Client: A glutamate flanked by a leucine and a lysine stands out on one strand of my target, a NUDIX domain-containing protein from Niallia taxi, possibly just one domain of it.

The target sequence is: MNEVFGEKVTNSHYCYRKDVYAVTLLEGKVMTVLNSHGHYFLPGGGVEVGESNLDCLAREVLEETGYTLEKAKYIGNASNYFTSLKNNPIHNDGYFYLTSIGECVQNPMETEYCMEWVDVKKSLSLLIHSHHVWAVKKAALKNL

The starting minibinder, 84 residues long, is: PEFLILEDPDAPEDDRVTVVIRLPGPDRSSAFRRRFRSQYRRARRVERAQRGSRRVARLFARFERALRRGDAAAALAALEEIVA

In silico complex, binder last:
């Protein structure tokens, strides 16, 4: 069953985007990225044409954090309906993976984003997207 | 960057983990990638057939160390030794 978050406005034309996200847990913390507006996200992003979920996940983690992705285990799918900062209605169809990272092999390519390890409990109130919060909760339970 | 995705589809679903290898440079040969994927699956088959083998465990540890330092050639060599 697909989990759905946010409020879909009737008769709006939502821009569909298939995204993949990494939930990396280490010593009670989760890896996040913080944008210039103070919003916390899980590392990840939109799957490109001809790109597999895992290729996308590895690429986005490397681009946003500079770390290599070493391992990934699929943990679920959830959608979020929201309005972007540019006032575009978005249907974010997110695929979530429990991940481990390797070494930092480059500087992050996005200079306005900052990678941050955030306490798992604090992340539940800091992450801006509800399906990111859901994924962190789910990953923490699976790690039992 | 180019990534090599290693999967073991025969692993139990609850234990199915994907291994990702970063390959520097966009022109890494497709023959190298095909051989790597093939040898990984074969090595995992040997591991399942030889449960508890200290030799296989040591060679997989060598494989993991080579992955961590980004040495894809050494990682492949470890897999080939497992299969041999």

Consultant: The site combines that strand with a neighbouring helix. All structures and binding effects here are computed predictions, not measurements. The starting design, our first baseline, has no reliable modelled position on the target.

Client: In the first round, is mutating binder Arg22 to Ala likely to hurt the interaction?

Consultant: Yes, it is predicted to hurt. Neither version docks convincingly, so the comparison is uncertain and no contact explains it.

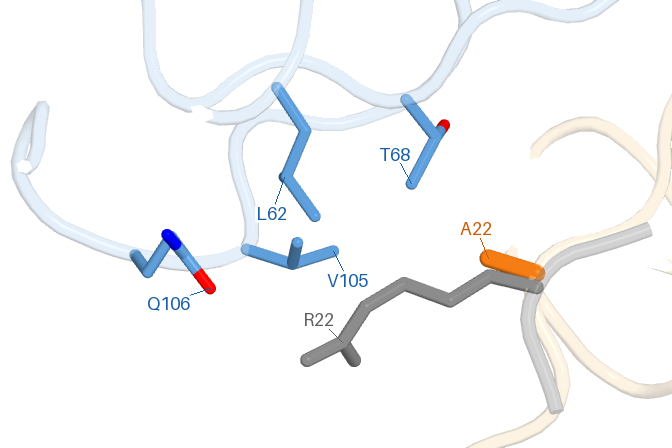
Arg22 to Ala near target Leu62, Thr68, Val105 and Gln106, with the old side chain gray, the new one orange and target residues blue. Throughout, dashed lines are the polar contacts of just the one model drawn; only those that persist from model to model count as bonds in the text.

Client: True or false: Glu64 to Leu, in the binder's second helix, strengthens binding.

Consultant: False; predicted binding gets weaker. The placement remains too uncertain to say why.

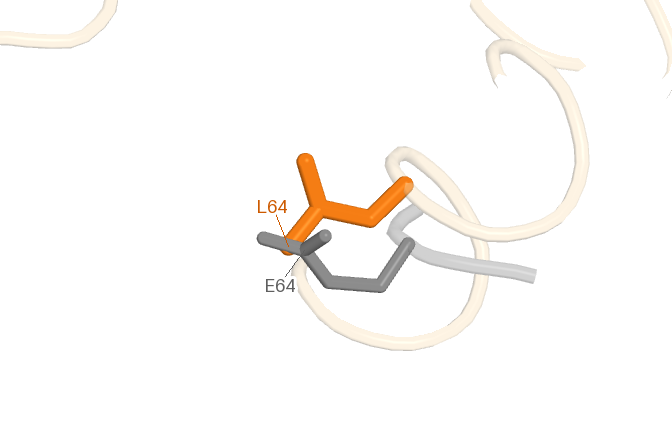
Glu64 to Leu, with the old binder overlaid on the new pose and no target residue near enough to draw.

Client: Does Ile5 to Val, in its first strand, make the binder less effective?

Consultant: Yes, less effective in the prediction, though again without a trustworthy pose to interpret. The starting design remains the baseline.

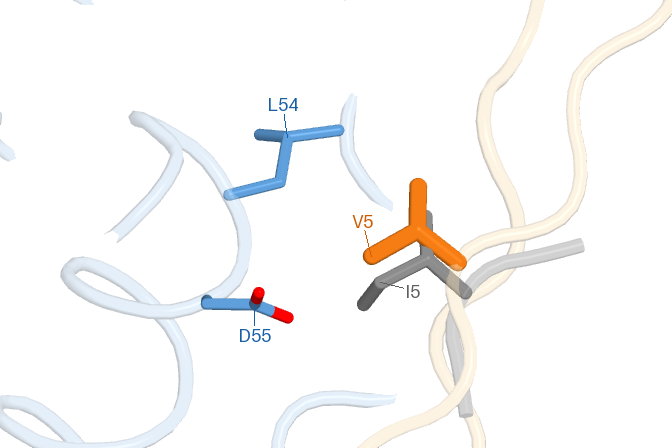
Ile5 to Val beside target Leu54 and Asp55.

Client: Is Arg22 to Thr, in the second strand, likely to hurt?

Consultant: No, it should help greatly, according to the model. A credible pose appears, with binder Thr22 resting against target Thr68. Since alanine failed here, removing arginine seems insufficient; threonine's branched side chain may both favor the strand shape and fit its neighbour. This becomes the baseline.

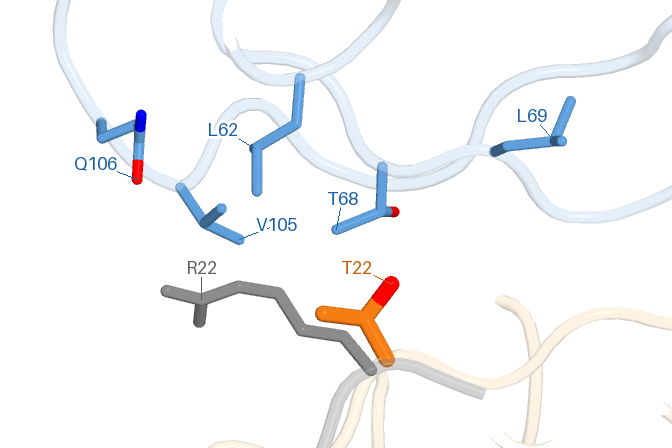
Arg22 to Thr with target Leu62, Thr68, Leu69, Val105 and Gln106.

Client: True or false: Ile5 to Phe strengthens binding.

Consultant: True, predicted binding improves greatly. Isoleucine lies against target Leu54, while phenylalanine also reaches Asp55, so the broader ring probably covers this helix better. Binder Val20 gains contact with target Glu70, although binder Arg68 loses a backbone hydrogen bond to it. Phe5 joins the baseline.

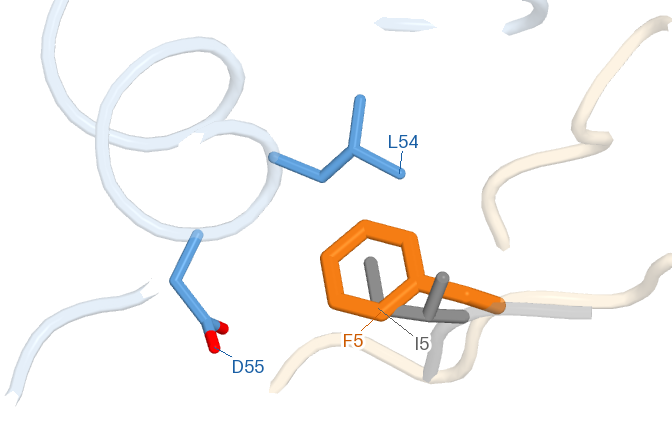
Ile5 to Phe against target Leu54 and Asp55.

Client: Do Phe5 to Ile and Gln39 to Arg together make the binder less effective?

Consultant: Yes, the pair is predicted to be less effective. Ile5 only grazes target Leu54 and Asp55, and binder Val20 stops leaning on target Glu70. Position 39, in the binder's first helix, makes no lasting contact either way. The previous round suggests the lost ring is responsible, though Arg39 is untested alone.

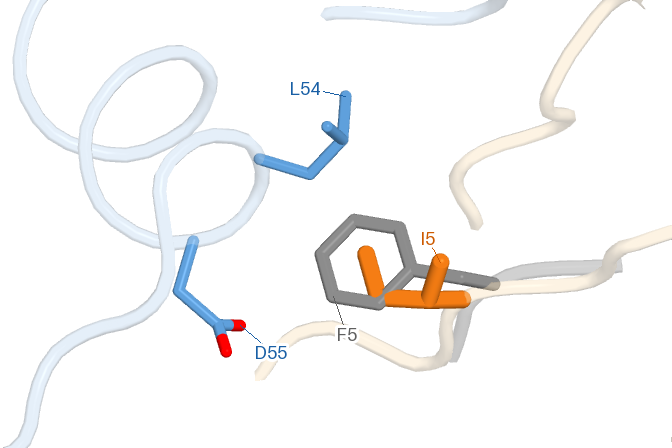
Phe5 to Ile beside target Leu54 and Asp55.

Client: Are the loop mutations Pro1 to Ser and Gly70 to Asn likely to hurt?

Consultant: No, they are predicted to help. Pro1 merely brushes target Leu62, whereas Ser1 hydrogen-bonds to target Asp55, a natural partner for a small polar residue. Binder Asn70 lightly touches target Thr68, where glycine had no stable contact. Neither can take sole credit, and both enter the baseline.

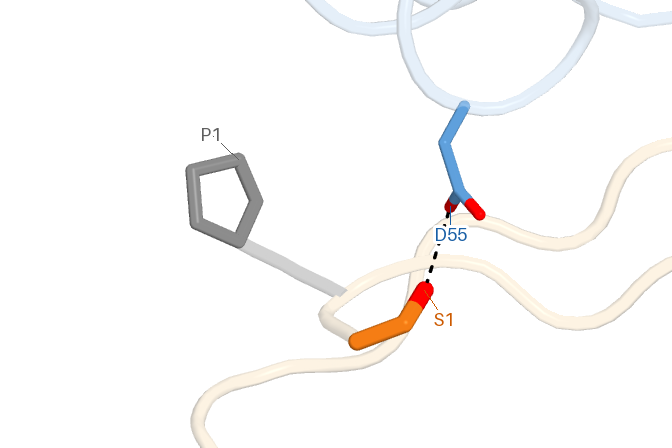
Pro1 to Ser near target Asp55, with the old binder overlaid on the new pose.

Client: True or false: Glu2 to Arg with Glu64 to Pro strengthens binding.

Consultant: False; modelled binding gets weaker. Binder position 2, in a loop, skims target Leu62, and as arginine also skims Gln106. Binder Glu64 forms a salt bridge with target Lys71, despite the like-charged Glu70 nearby. Proline gives up that bridge, hardly reaches Glu70 and may distort the helix. We keep the baseline.

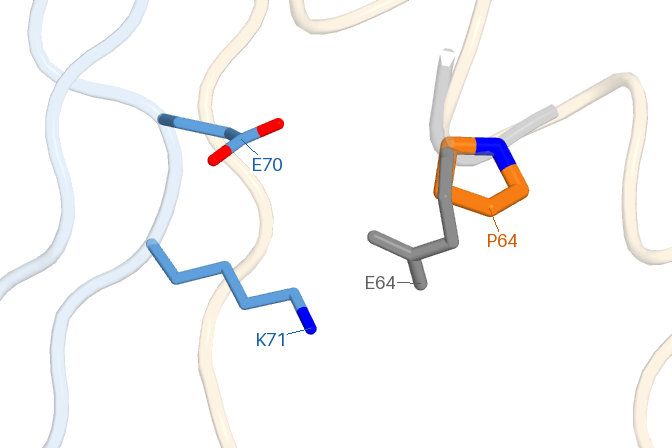
Glu64 to Pro near target Glu70 and Lys71.

Client: Does Glu2 to Arg alone make the binder less effective?

Consultant: No, it is predicted to be about equally effective. Its contacts with target Leu62 and Gln106 are marginal, and binder Val17 slips off target Leu144 at no evident cost. That points to Pro64 as the previous round's problem. Glu2 stays.

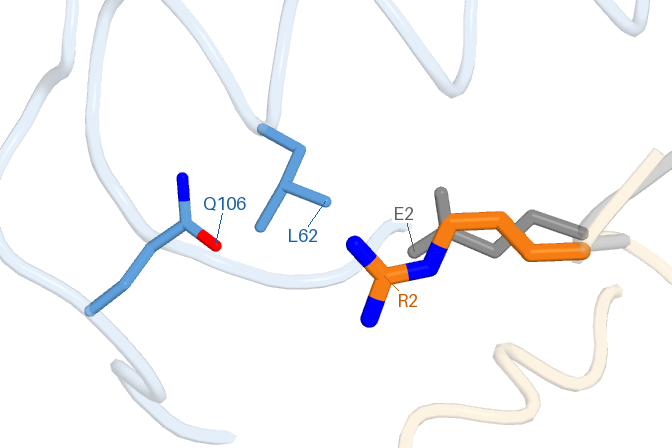
Glu2 to Arg near target Leu62 and Gln106.

Client: Is Val20 to Phe, in the binder's second strand, likely to hurt?

Consultant: Yes, the prediction is that it hurts badly. Valine sits against target Leu69 and Glu70, with a backbone hydrogen bond to Glu70. Phenylalanine keeps these and also reaches Leu54, Ala58, Lys71 and Ala72, while binder Arg68 and Asn70 gain polar contacts. However, binder Phe3 loses target Arg59, Val17 loses target Leu144, and Thr22 loses target Thr68. The ring probably wedges the surrounding interface out of place, so more contacts need not mean a better fit.

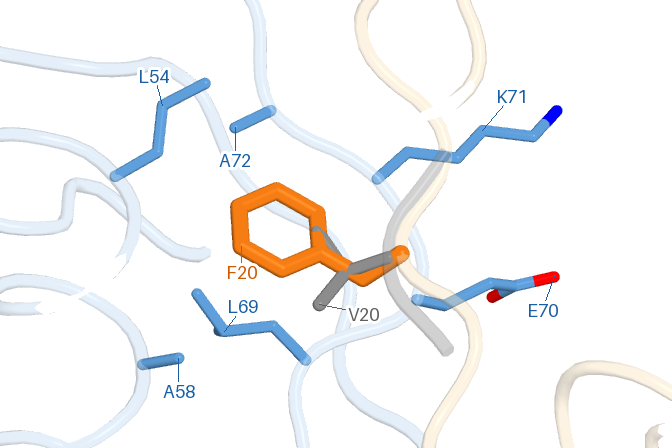
Val20 to Phe among target Leu54, Ala58, Leu69, Glu70, Lys71 and Ala72.

Client: True or false: Val20 to Ile with Glu64 to Asp strengthens binding.

Consultant: False; predicted binding is essentially unchanged. Ile20 retains valine's contacts and adds target Lys71, while Asp64 preserves the salt bridge. Gains elsewhere, including a bridge from binder Arg68 to target Glu70, may offset the loss of Ser1's hydrogen bond and Val17's contact with target Leu144. The baseline stands.

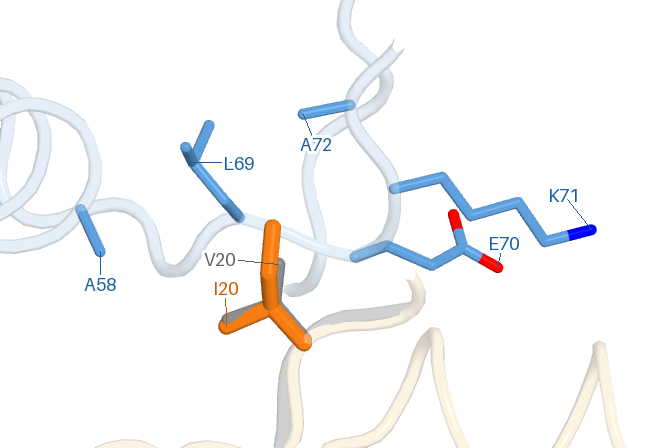
Val20 to Ile with target Ala58, Leu69, Glu70, Lys71 and Ala72.

Client: Does Glu64 to Asp alone make the binder less effective?

Consultant: No, it is about equally effective in the model. The shorter acid still pairs with target Lys71 and still lies near Glu70, and binder Val19 now touches Lys71 too. Either acid seems adequate, which suggests Ile20 is roughly neutral as well. Glu64 stays.

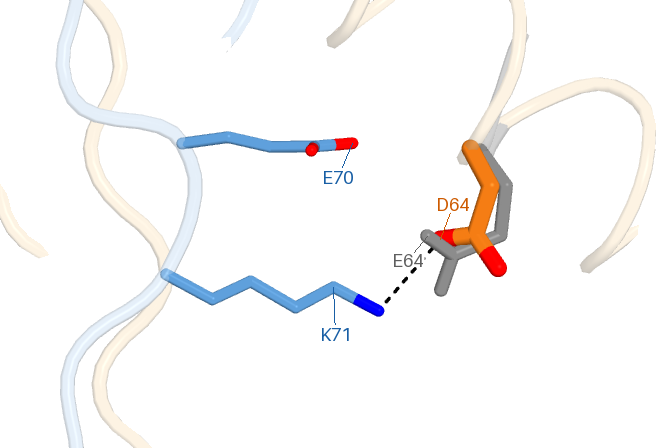
Glu64 to Asp beside target Glu70 and Lys71.

Client: Is Val20 to Lys likely to hurt?

Consultant: Yes, it is expected to hurt severely. Valine's snug strand contact gives way to a design with no dependable pose. Although target Glu70 is close, this side chain probably points into a tight, largely nonpolar space where a long, charged group is costly to bury.

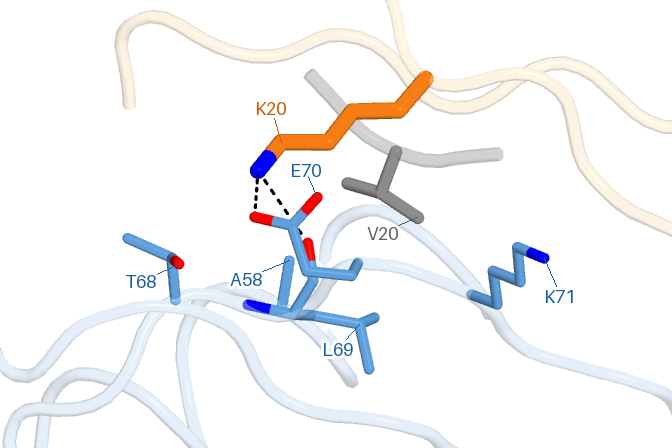
Val20 to Lys with target Ala58, Thr68, Leu69, Glu70 and Lys71.

Client: True or false: Pro24 to Arg strengthens binding.

Consultant: False; computed binding is about the same. This binder loop proline has no persistent target contact, and arginine only brushes target Leu62, Val105 and Gln106, apparently too lightly to matter. Pro24 stays.

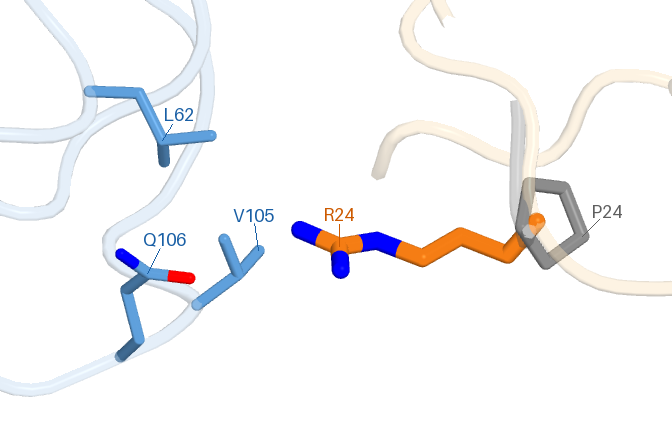
Pro24 to Arg near target Leu62, Val105 and Gln106.

Client: Do Phe3 to Tyr and Arg68 to Gln together make the binder less effective?

Consultant: Yes, less effective by prediction. Phe3, in the binder's first strand, covers target Ala58 and Arg59, but tyrosine keeps only Ala58. Gln68, in the second helix, retains arginine's backbone hydrogen bond to target Glu103. Binder Asn70 engages target Thr68 as Thr22 lets go. The added hydroxyl may shift the ring, but neither mutation is isolated, and neither is kept.

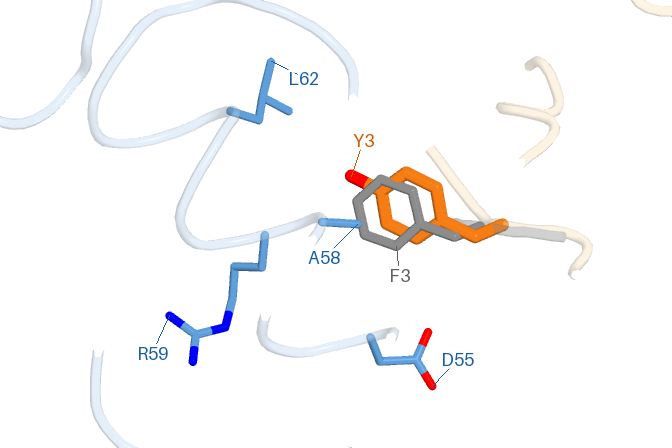
Phe3 to Tyr with target Asp55, Ala58, Arg59 and Leu62.

Client: Are Val20 to Tyr and Thr22 to Met likely to hurt?

Consultant: Yes, predicted binding falls sharply. Tyr20 spreads over the same residues as Phe20 and hydrogen-bonds to the backbone of target Leu54, while Met22 still meets target Thr68. Despite gains at binder Arg68 and Asn70, Ser1, Phe3 and Val17 lose target Asp55, Arg59 and Leu144, respectively. The resemblance to Phe20 suggests crowding again, though methionine's share is unknown.

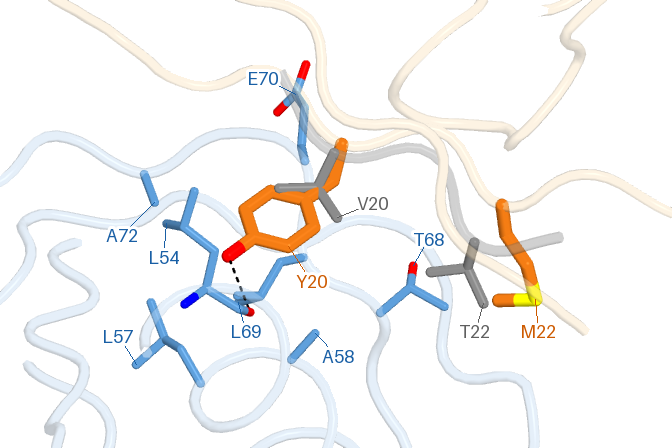
Val20 to Tyr and Thr22 to Met with target Leu54, Leu57, Ala58, Thr68, Leu69, Glu70 and Ala72.

Client: Which design is best overall?

Consultant: The baseline from round seven, carrying Pro1 to Ser, Ile5 to Phe, Arg22 to Thr and Gly70 to Asn. It is predicted to bind far better than the start, with a confidently modelled interface.

Its sequence is: SEFLFLEDPDAPEDDRVTVVITLPGPDRSSAFRRRFRSQYRRARRVERAQRGSRRVARLFARFERALRRNDAAAALAALEEIVA

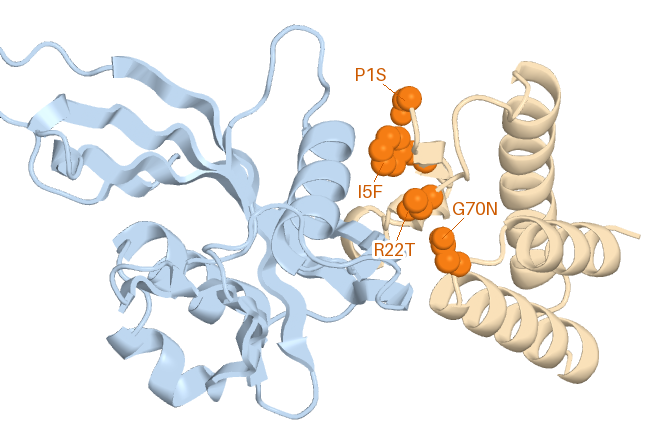
The final complex, with the target pale blue, the binder pale orange and side chains that differ from the start as orange spheres.

Client: What does this target want from a binder?

Consultant: The predictions favor a strand paired with the target's own, with backbone hydrogen bonds from binder Thr18 to target Ala72 and binder Val20 to target Glu70. Binder position 20 suits a compact, branched hydrophobic residue, valine or isoleucine, and position 22 suits threonine against target Thr68.

Over the target helix, they favor phenylalanine at binder position 5, on Leu54 and Asp55, and more tentatively at position 3, on Ala58 and Arg59. Either acid at binder position 64 can pair with target Lys71. Ser1 and Asn70 are supported only as a pair, while arginine at positions 2 or 24 adds little.

Avoid aromatic rings or lysine at binder position 20, a smaller side chain at 5, and probably proline at 64. Above all, the predictions disfavor extra bulk that gains local contacts while pulling the rest of the interface loose.